A small, polar serine sits among the largely hydrophobic side chains of a helical surface on the target, a YlbF family regulator from a Syntrophomonadaceae bacterium. The binder facing it is an antibody Fv with chains VH and VL.

Target: MSTNPYDNAHELSRSILQSEIFNNYLQTKKELDRKPASRDKVLEFRNRQMVVNRAHVTGEEVPADFIRQLSLDFAKLNQEKDIAAFFNAEAEFINMFNDIQEIIRQSIDKVLSE

Starting design: VH: QVQLQESGPGLVAPSQSLSITCTVSGFSLALNDVNWVRQPPGKGLEWLGMIYFFGITEYNSALKSRLSISKDNSKSQVFLKMNSLHTDDTARYYCARGPFVGLDYWGQGTTVTVSS VL: DIVLTQSPASLSASVGETVTITCRASGNINNELAWYQQKQGKSPQLLVYYANKLEDGVPSRFSGSGSGTQYSLKINSLQPDDFGSYYCQHFYGSPTFGGGTKLEIK

Backbone model:
């Protein structure tokens, strides 16, 4: 294993791409892509979600009704099994990715607090 | 099996802060909204606020200046903080999972007494 | 903010009777209303969502109805287990609860 952090970051990326969690996420995406009507619903939802996420980060206001409708629409989408499988796999992948970032953050924080 | 469980301090002095943790199981916080509701002894239900699955919060306007809701998806925990407690804040505090149009699963609640 | 007014505040009835509890909204809430039952010492339980849809596992003697600003919960053939408190809640804007209705055995 290299002592170069950039080389190790590339190796970590390969490890993530080979993981069962990522490959399940990719498989659910492939299954969703085979159903254009369902995929288009997810894409339309994702576009509205990006508006909300950007506004949240920048401190801009979004109408409360828009936020509430986004939540309701998400619940309706999860009634379709292929869409629910995709969202569940995505959440699991995001959790793994966040766990990896936290490992790195905690290691650095430990040294800096000594 | 969907479960929610509240854990709080029991007894708190006036002017102090309240912190309650809702620990969930059987569902993902990345995919579900969570609400906070309280009930003073012998009285009705009062909605306090919520956190959407995507992390945005909404609060009861009368209490907004004293409330903070946050979560940690990886720990399956939702947090309620209320500052500047009064004796009127004595209540049973619940967390509940909400599809937007109904709270389908509730914790058993935790009682918080605000007293000197 | 939308205000929900429940009536009656309390109600006495016998086993086998049919009762109706009402919830009036200060503005149109487009059927975004739920009903809850709370037995003494227990957490609330969802009975009806979206004004008239019965939650899974709830007996069919419960039914919700209404539209616009007027909503009702009907309980046919009261059972001993039905006594307790009932709350409506809207989700049109900031979600608030009605004041509750206490249903007592006569």
């Amino acid at each position: 294993m290299s002592t170069n952090p950039y080389d190790n970051a590339h190796e970590l990326s390969r490890s993530i791409l080979q993981s069962e969690i990522f490959n399940n996420y990719l498989q659910t995406k492939k299954e969703l892509d085979r159903k254009p009507a369902s995929r288009d619903k997810v894409l339309e939802f994702r576009n509205r979600q990006m508006v909300v996420n950007r506004a949240h980060v920048t401190g801009e206001e979004v109408p409360a009704d828009f936020i509430r409708q986004l939540s309701l629409d998400f619940a309706k989408l999860n009634q379709e099994k292929d869409i629910a499988a995709f969202f569940n796999a995505e959440a699991e992948f995001i959790n793994m990715f966040n766990d990896i970032q936290e490992i790195i953050r905690q290691s650095i924080d430990k040294v800096l607090s000594e | 099996q969907v479960q929610l469980q509240e854990s709080g301090p029991g007894l708190v002095a006036p002017s102090q802060s309240l912190s309650i943790t809702c620990t969930v199981s059987g569902f993902s916080l990345a995919l579900n909204d969570v609400n906070w509701v309280r009930q003073p002894p012998g009285k009705g239900l009062e909605w306090l606020g919520m956190i959407y699955f995507f992390g945005i919060t909404e609060y009861n306007s009368a209490l907004k200046s004293r409330l903070s809701i946050s979560k940690d998806n990886s720990k399956s925990q939702v947090f309620l903080k209320m500052n500047s407690l009064h004796t009127d804040d004595t209540a049973r505090y619940y967390c509940a999972r909400g599809p937007f149009v109904g709270l389908d699963y509730w914790g058993q609640g935790t009682t918080v007494t605000v007293s000197s | 903010d939308i205000v929900l007014t429940q009536s009656p505040a309390s109600l006495s009835a016998s086993v086998g009777e049919t009762v109706t509890i009402t919830c009036r909204a200060s503005g149109n809430i487009n059927n975004e209303l739920a009903w809850y039952q709370q037995k003494q010492g227990k957490s609330p339980q969802l009975l009806v969502y979206y004004a008239n849809k019965l939650e899974d596992g709830v007996p069919s003697r419960f039914s919700g109805s209404g539209s616009g600003t007027q909503y009702s919960l009907k309980i046919n053939s009261l059972q001993p287990d039905d006594f307790g408190s009932y709350y409506c809640q809207h989700f049109y804007g900031s979600p608030t609860f009605g004041g509750g209705t206490k249903l007592e055995i006569k």

Every structure and outcome here is computed, and none has been verified by measurement. Numbering runs sequentially along each chain, not by an antibody scheme.

At the start, that serine, target S71, forms a hydrogen bond with VH D33. In the same loop, CDR-H1, VH L31 rests against target F74, F87, N88 and A91. From CDR-H2, VH Y52, F53, F54 and I56 cover a patch that includes target F45, V52, I67, L70 and F74. Each round makes substitutions in the template, the best design so far.

## Round 1: VL G93D

VL G93D yields a binder predicted to grip the target less firmly than the template does. The CDR-L3 glycine only grazes target R68, whereas the aspartate variant makes a backbone hydrogen bond to it. Elsewhere, VH I56 loses its contact with target I67, a cost that may outweigh the new bond. The glycine stays.

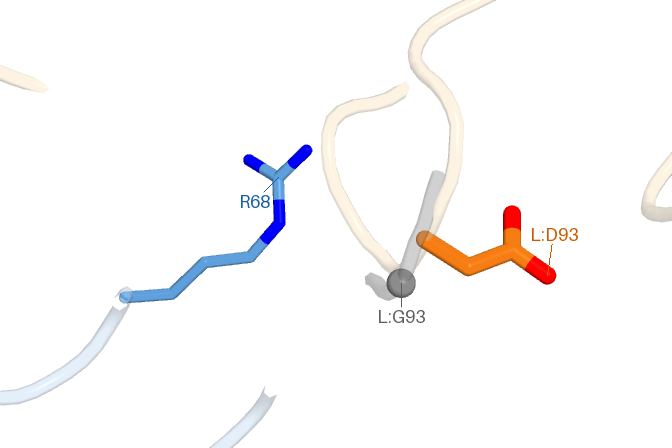
VL G93D beside target R68, with the old side chain in gray, the new one in orange and the target's residues in blue. Throughout, dashed lines are the polar contacts of just the one model drawn; the text follows the consensus of the predictions, so the two can differ.

## Round 2: VH L31D and F100T

In the VH L31D and F100T variant, predicted recognition of the target is far poorer than in the template. VH L31 lies against target F74, F87, N88 and A91, while VH F100 in CDR-H3 just brushes target L72. The variant cannot be placed reliably on the target. Putting a charge against phenylalanines is a plausible cause, but the substitutions are not tested separately. Both are dropped.

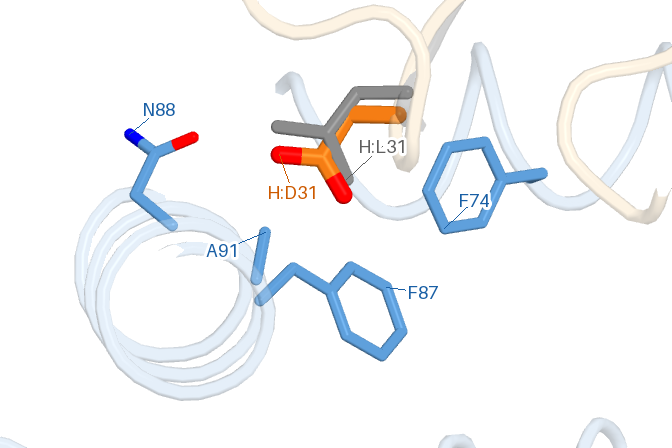
VH L31D with target F74, F87, N88 and A91.

## Round 3: VH Y52S

Assessed for binding, the VH Y52S variant is expected to bind much less strongly than the template. The CDR-H2 tyrosine spans target I67, R68 and S71, and with serine no dependable binding arrangement emerges. Serine keeps a hydroxyl but lacks the ring, which suggests that the tyrosine's reach and broad surface matter. Tyrosine is retained.

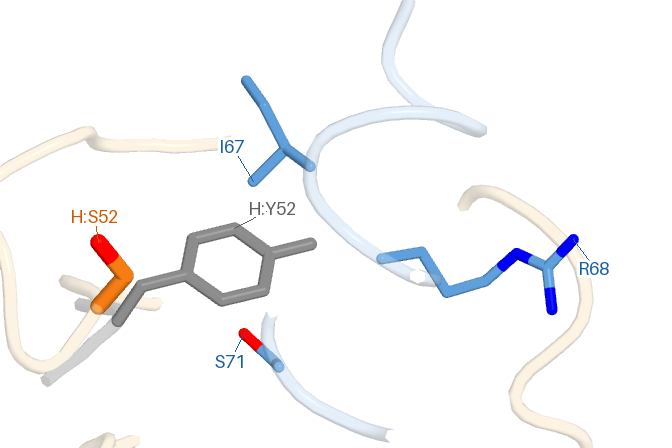
VH Y52S with target I67, R68 and S71.

## Round 4: VH A30L

VH A30L gives a binder that, as modelled, holds the target more firmly than the template does. The CDR-H1 alanine scarcely reaches target A91, but leucine settles against both A91 and I94. The longer side chain probably buries hydrophobic surface that alanine leaves open, and the gain comes even though VH F54 loses contact with target V52. This variant becomes the template.

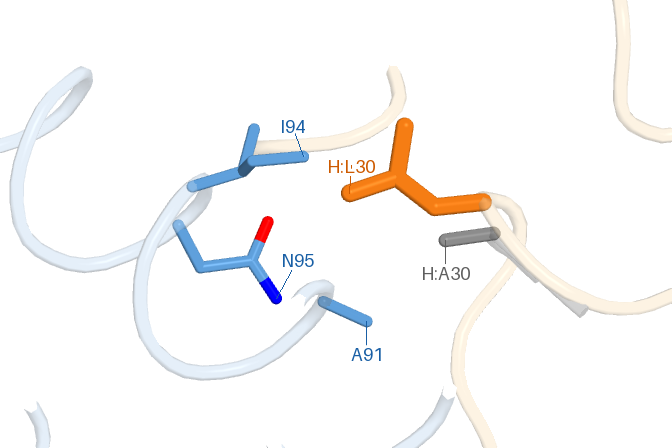
VH A30L with target A91, I94 and N95.

## Round 5: VH L31F

With VH L31F, computed recognition falls far below that of the template. Leucine fits among target F74, F87, N88 and A91, whereas the phenylalanine variant has no well-defined position on the target. Both side chains are hydrophobic, so the likely difficulty is the size and shape of the rigid ring. Leucine stays.

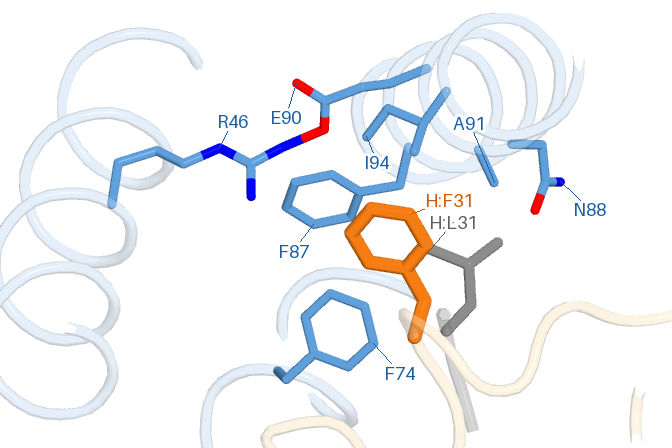
VH L31F amid target residues including F74, F87, N88 and A91.

## Round 6: VH Y52D

The VH Y52D variant is predicted to bind far less strongly than the template. The tyrosine's contacts with target I67, R68 and S71 give way to an unresolved interface. An acid near an arginine might seem attractive, but aspartate presumably cannot replace a ring that also covers an isoleucine. The template is unchanged.

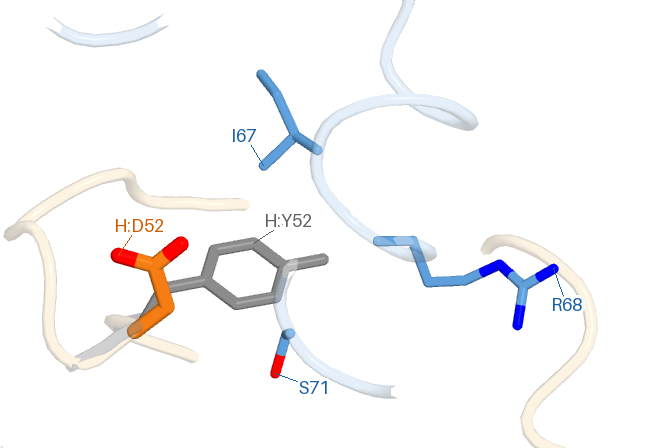
VH Y52D laid onto the earlier design's pose, with target I67, R68 and S71.

## Round 7: VH F54L

VH F54L yields a binder with a looser predicted grip than the template's. The CDR-H2 phenylalanine contacts target I67, L70 and S71, while leucine leans on target Q49 instead. Exchanging a mostly hydrophobic patch for a polar neighbour probably explains the decline. Phenylalanine is kept.

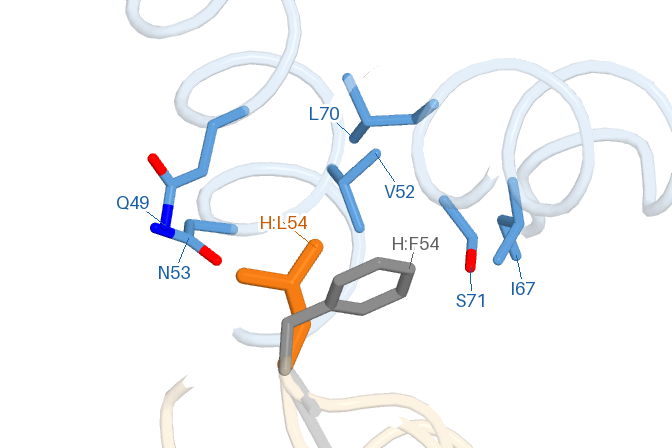
VH F54L with target residues including Q49, I67, L70 and S71.

## Round 8: VH F53H

In the VH F53H variant, modelled recognition is poorer than in the template. Either ring at this CDR-H2 position sits against target F74, so the contacts alone do not explain the difference. The more polar histidine may simply be a less suitable partner for a phenylalanine. The substitution is set aside.

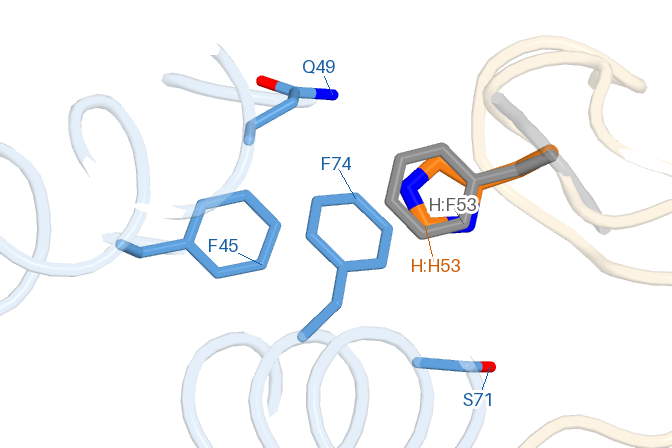
VH F53H with target F45, Q49, S71 and F74.

## Round 9: VH Y52E and F100L

When binding is assessed for VH Y52E with F100L, the prediction is far weaker than for the template. In the template, VH Y52 covers target I67, R68 and S71, and VH F100 now rests on target A75 and K76. The variant gives no trustworthy complex. This echoes the other replacements of the tyrosine, although the share owed to VH F100L is unknown. Neither is carried forward.

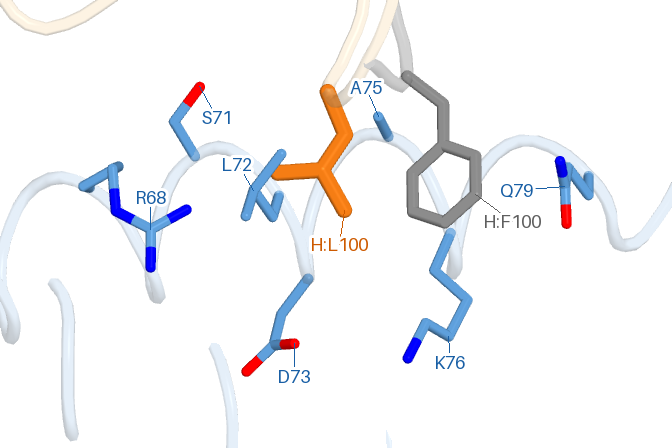
VH F100L laid onto the earlier design's pose, with target residues including L72, A75, K76 and Q79.

## Round 10: VH L30V and F53L

VH L30V and F53L together yield a binder expected to grip less firmly than the template. Valine gives up the leucine's contact with target I94 and only skims A91, much as the original alanine does. VH L53 still meets target F74, while VH F54 leaves target I67 for F45 and Q49. Shorter reach in CDR-H1 and shifted packing in CDR-H2 could each contribute. The template stands.

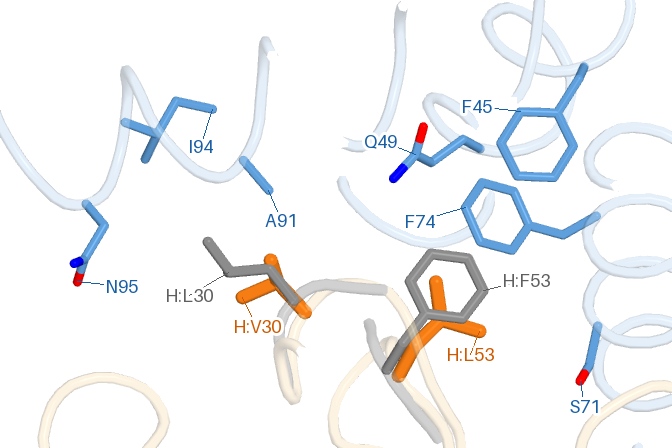
VH F53L and L30V with target residues including F45, F74, A91 and I94.

## Round 11: VH L30R and D33M

In the VH L30R and D33M variant, recognition is predicted to be poorer than in the template. Arginine keeps the leucine's contacts with target A91 and I94 and adds a hydrogen bond to target N95. Methionine lies against target S71 but forfeits the aspartate's hydrogen bond to it.

The neighbours rearrange too. VH F53 gains target S71, and VH F100 gains target S71 and L72 while losing A75. VH Y52 parts from target R68, and VH F54 from target S71. The lost bond to the serine may matter, but so much changes that no single cause can be assigned. Both substitutions are discarded.

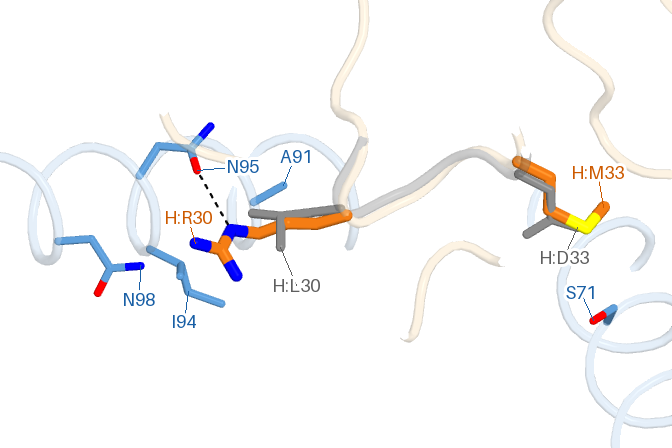
VH L30R and D33M with target S71, A91, I94, N95 and N98.

## Round 12: VH L31Y

The VH L31Y variant is computed to bind much less strongly than the template. Where leucine nestles against target F74, F87, N88 and A91, tyrosine leaves the binder's placement uncertain. As with phenylalanine, the ring appears too bulky, and the added hydroxyl offers no rescue. Leucine remains.

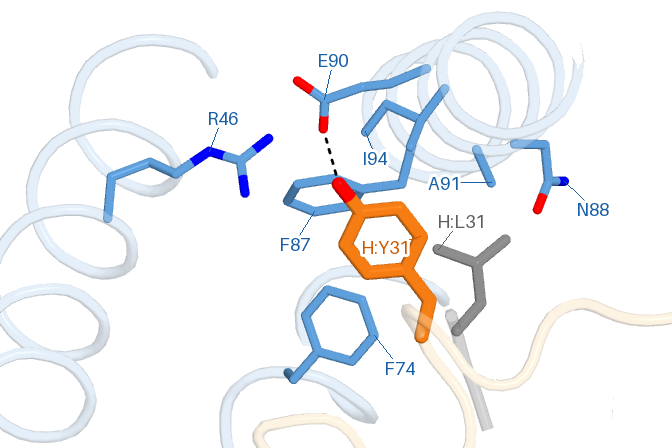
VH L31Y with target residues including R46, F74, F87, N88 and A91.

## Round 13: VH F54W

VH F54W produces a binder whose predicted hold is far weaker than the template's. Tryptophan touches target I67, L70 and S71, just as phenylalanine does, so the contacts do not account for the large drop. Together with round 7, this suggests a close requirement for shape that neither a smaller aliphatic group nor a larger ring meets. Phenylalanine stays.

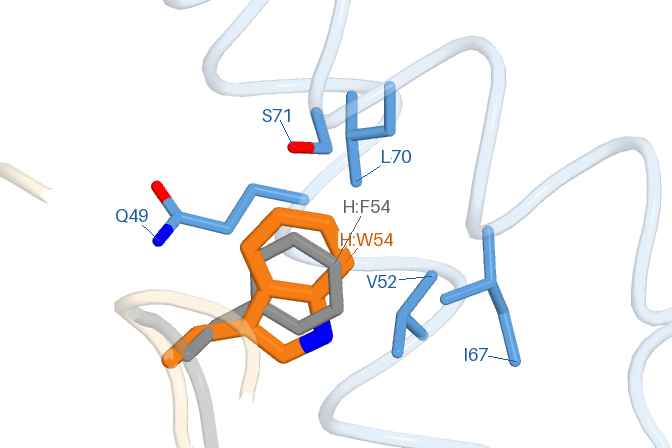
VH F54W with target Q49, V52, I67, L70 and S71.

## Round 14: VL F91L

In the VL F91L variant, computed recognition is about equal to that of the template. Phenylalanine and leucine at this CDR-L3 position both make only glancing contact with target R68, so there is probably little packing to lose. With no clear gain, the template is kept.

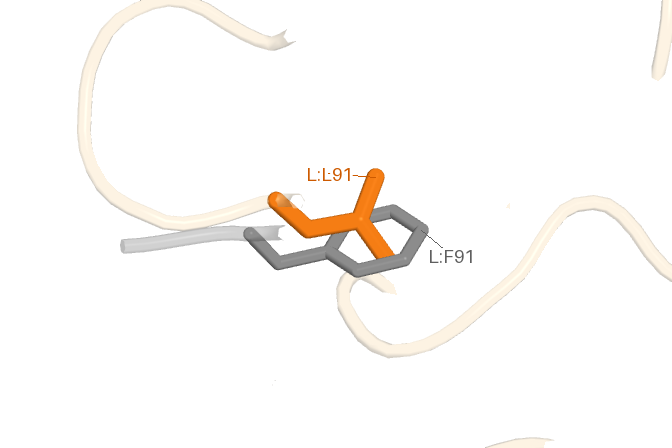
VL F91L, with no target residue close enough to be drawn.

## Round 15: VH L31W

Assessed for binding, the VH L31W variant is predicted to be far weaker than the template. The leucine's seat among target F74, F87, N88 and A91 is replaced by no credible bound arrangement. Phenylalanine, tyrosine and tryptophan all behave alike here, strengthening the inference that space is limited. The substitution is dropped.

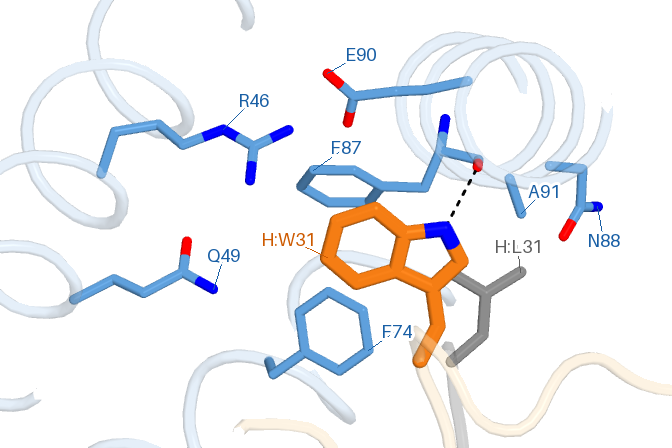
VH L31W with target residues including Q49, F74, F87, N88 and A91.

## Round 16: VH I56P

VH I56P yields a binder predicted to grip the target more firmly than the template does. In the template, this CDR-H2 isoleucine contacts target I67. Proline meets both I67 and V52, and VH F54 regains the contact with target V52 lost in round 4. Proline's compact, nonpolar ring restricts the backbone and may hold the loop in a shape that suits this hydrophobic patch. It joins VH A30L in the template.

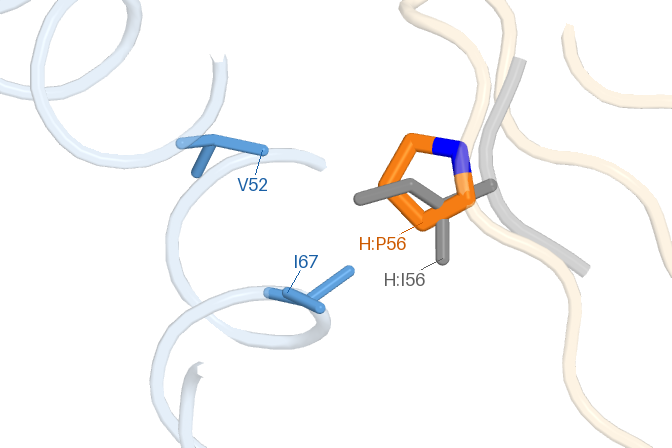
VH I56P with target V52 and I67.

## Round 17: VH D33N and VL F91Q

In the VH D33N and VL F91Q variant, predicted recognition improves over the template. Asparagine preserves the aspartate's hydrogen bond to target S71, and glutamine, like phenylalanine, hardly reaches target R68. These unchanged contacts do not explain the gain. A neutral amide may be cheaper to bury than a carboxylate, but neither substitution is tested alone, so the credit belongs to the pair. Both are kept.

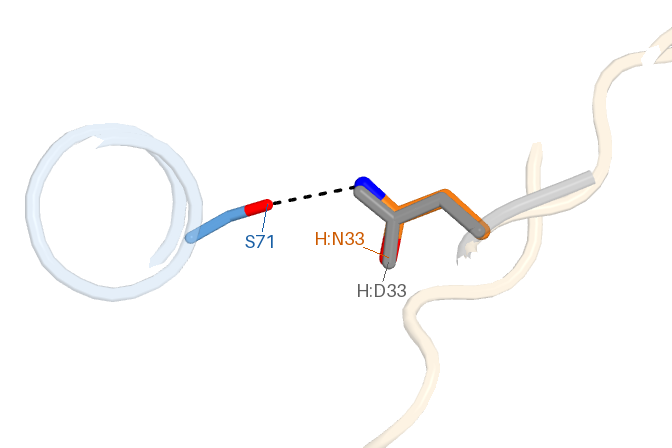
VH D33N with target S71.

## The final design

The best design overall carries VH A30L, D33N and I56P together with VL F91Q. It is predicted to bind far better than the starting design, and its interface is modelled with confidence.

Final design: VH: QVQLQESGPGLVAPSQSLSITCTVSGFSLLLNNVNWVRQPPGKGLEWLGMIYFFGPTEYNSALKSRLSISKDNSKSQVFLKMNSLHTDDTARYYCARGPFVGLDYWGQGTTVTVSS VL: DIVLTQSPASLSASVGETVTITCRASGNINNELAWYQQKQGKSPQLLVYYANKLEDGVPSRFSGSGSGTQYSLKINSLQPDDFGSYYCQHQYGSPTFGGGTKLEIK

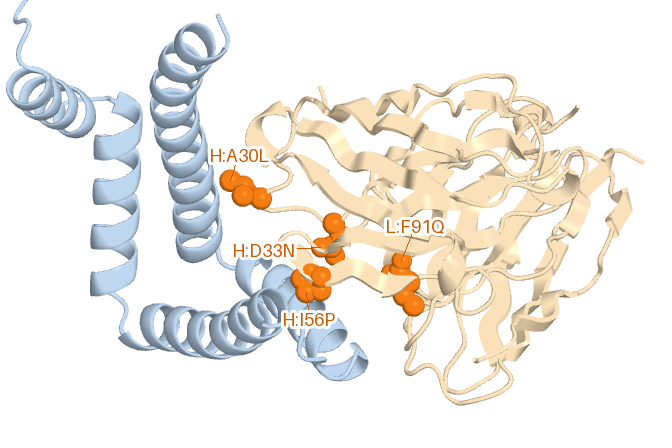
The whole final complex, with the target in pale blue, the binder in pale orange and the side chains that differ from the start as orange spheres.

## What the target wants

The predictions favor closely fitted hydrophobic side chains in CDR-H1 and CDR-H2, arranged around a hydrogen bond to target S71. In CDR-H1, they favor leucine at VH 30, long enough to reach target A91 and I94, and leucine at VH 31, against target F74, F87, N88 and A91. A small hydrogen-bonding residue appears to suit VH 33, with asparagine preferred when accompanied by VL Q91.

In CDR-H2, they favor tyrosine at VH 52 across target I67, R68 and S71, phenylalanine at VH 53 against target F45 and F74, and phenylalanine at VH 54 on target V52, I67, L70 and S71. Proline at VH 56 adds cover for target V52 and I67.

Beyond these loops, VH F100 lies on target A75, K76 and Q79, while target R68 forms a salt bridge with VL E32 and rests against VL Y92. No round isolates the value of these contacts.

The predictions argue against aromatic rings, and probably charge, at VH 31, small or acidic residues at VH 52, histidine at VH 53, and either leucine or tryptophan at VH 54. They also give no advantage to the variants that add a hydrogen bond while giving up existing contacts elsewhere.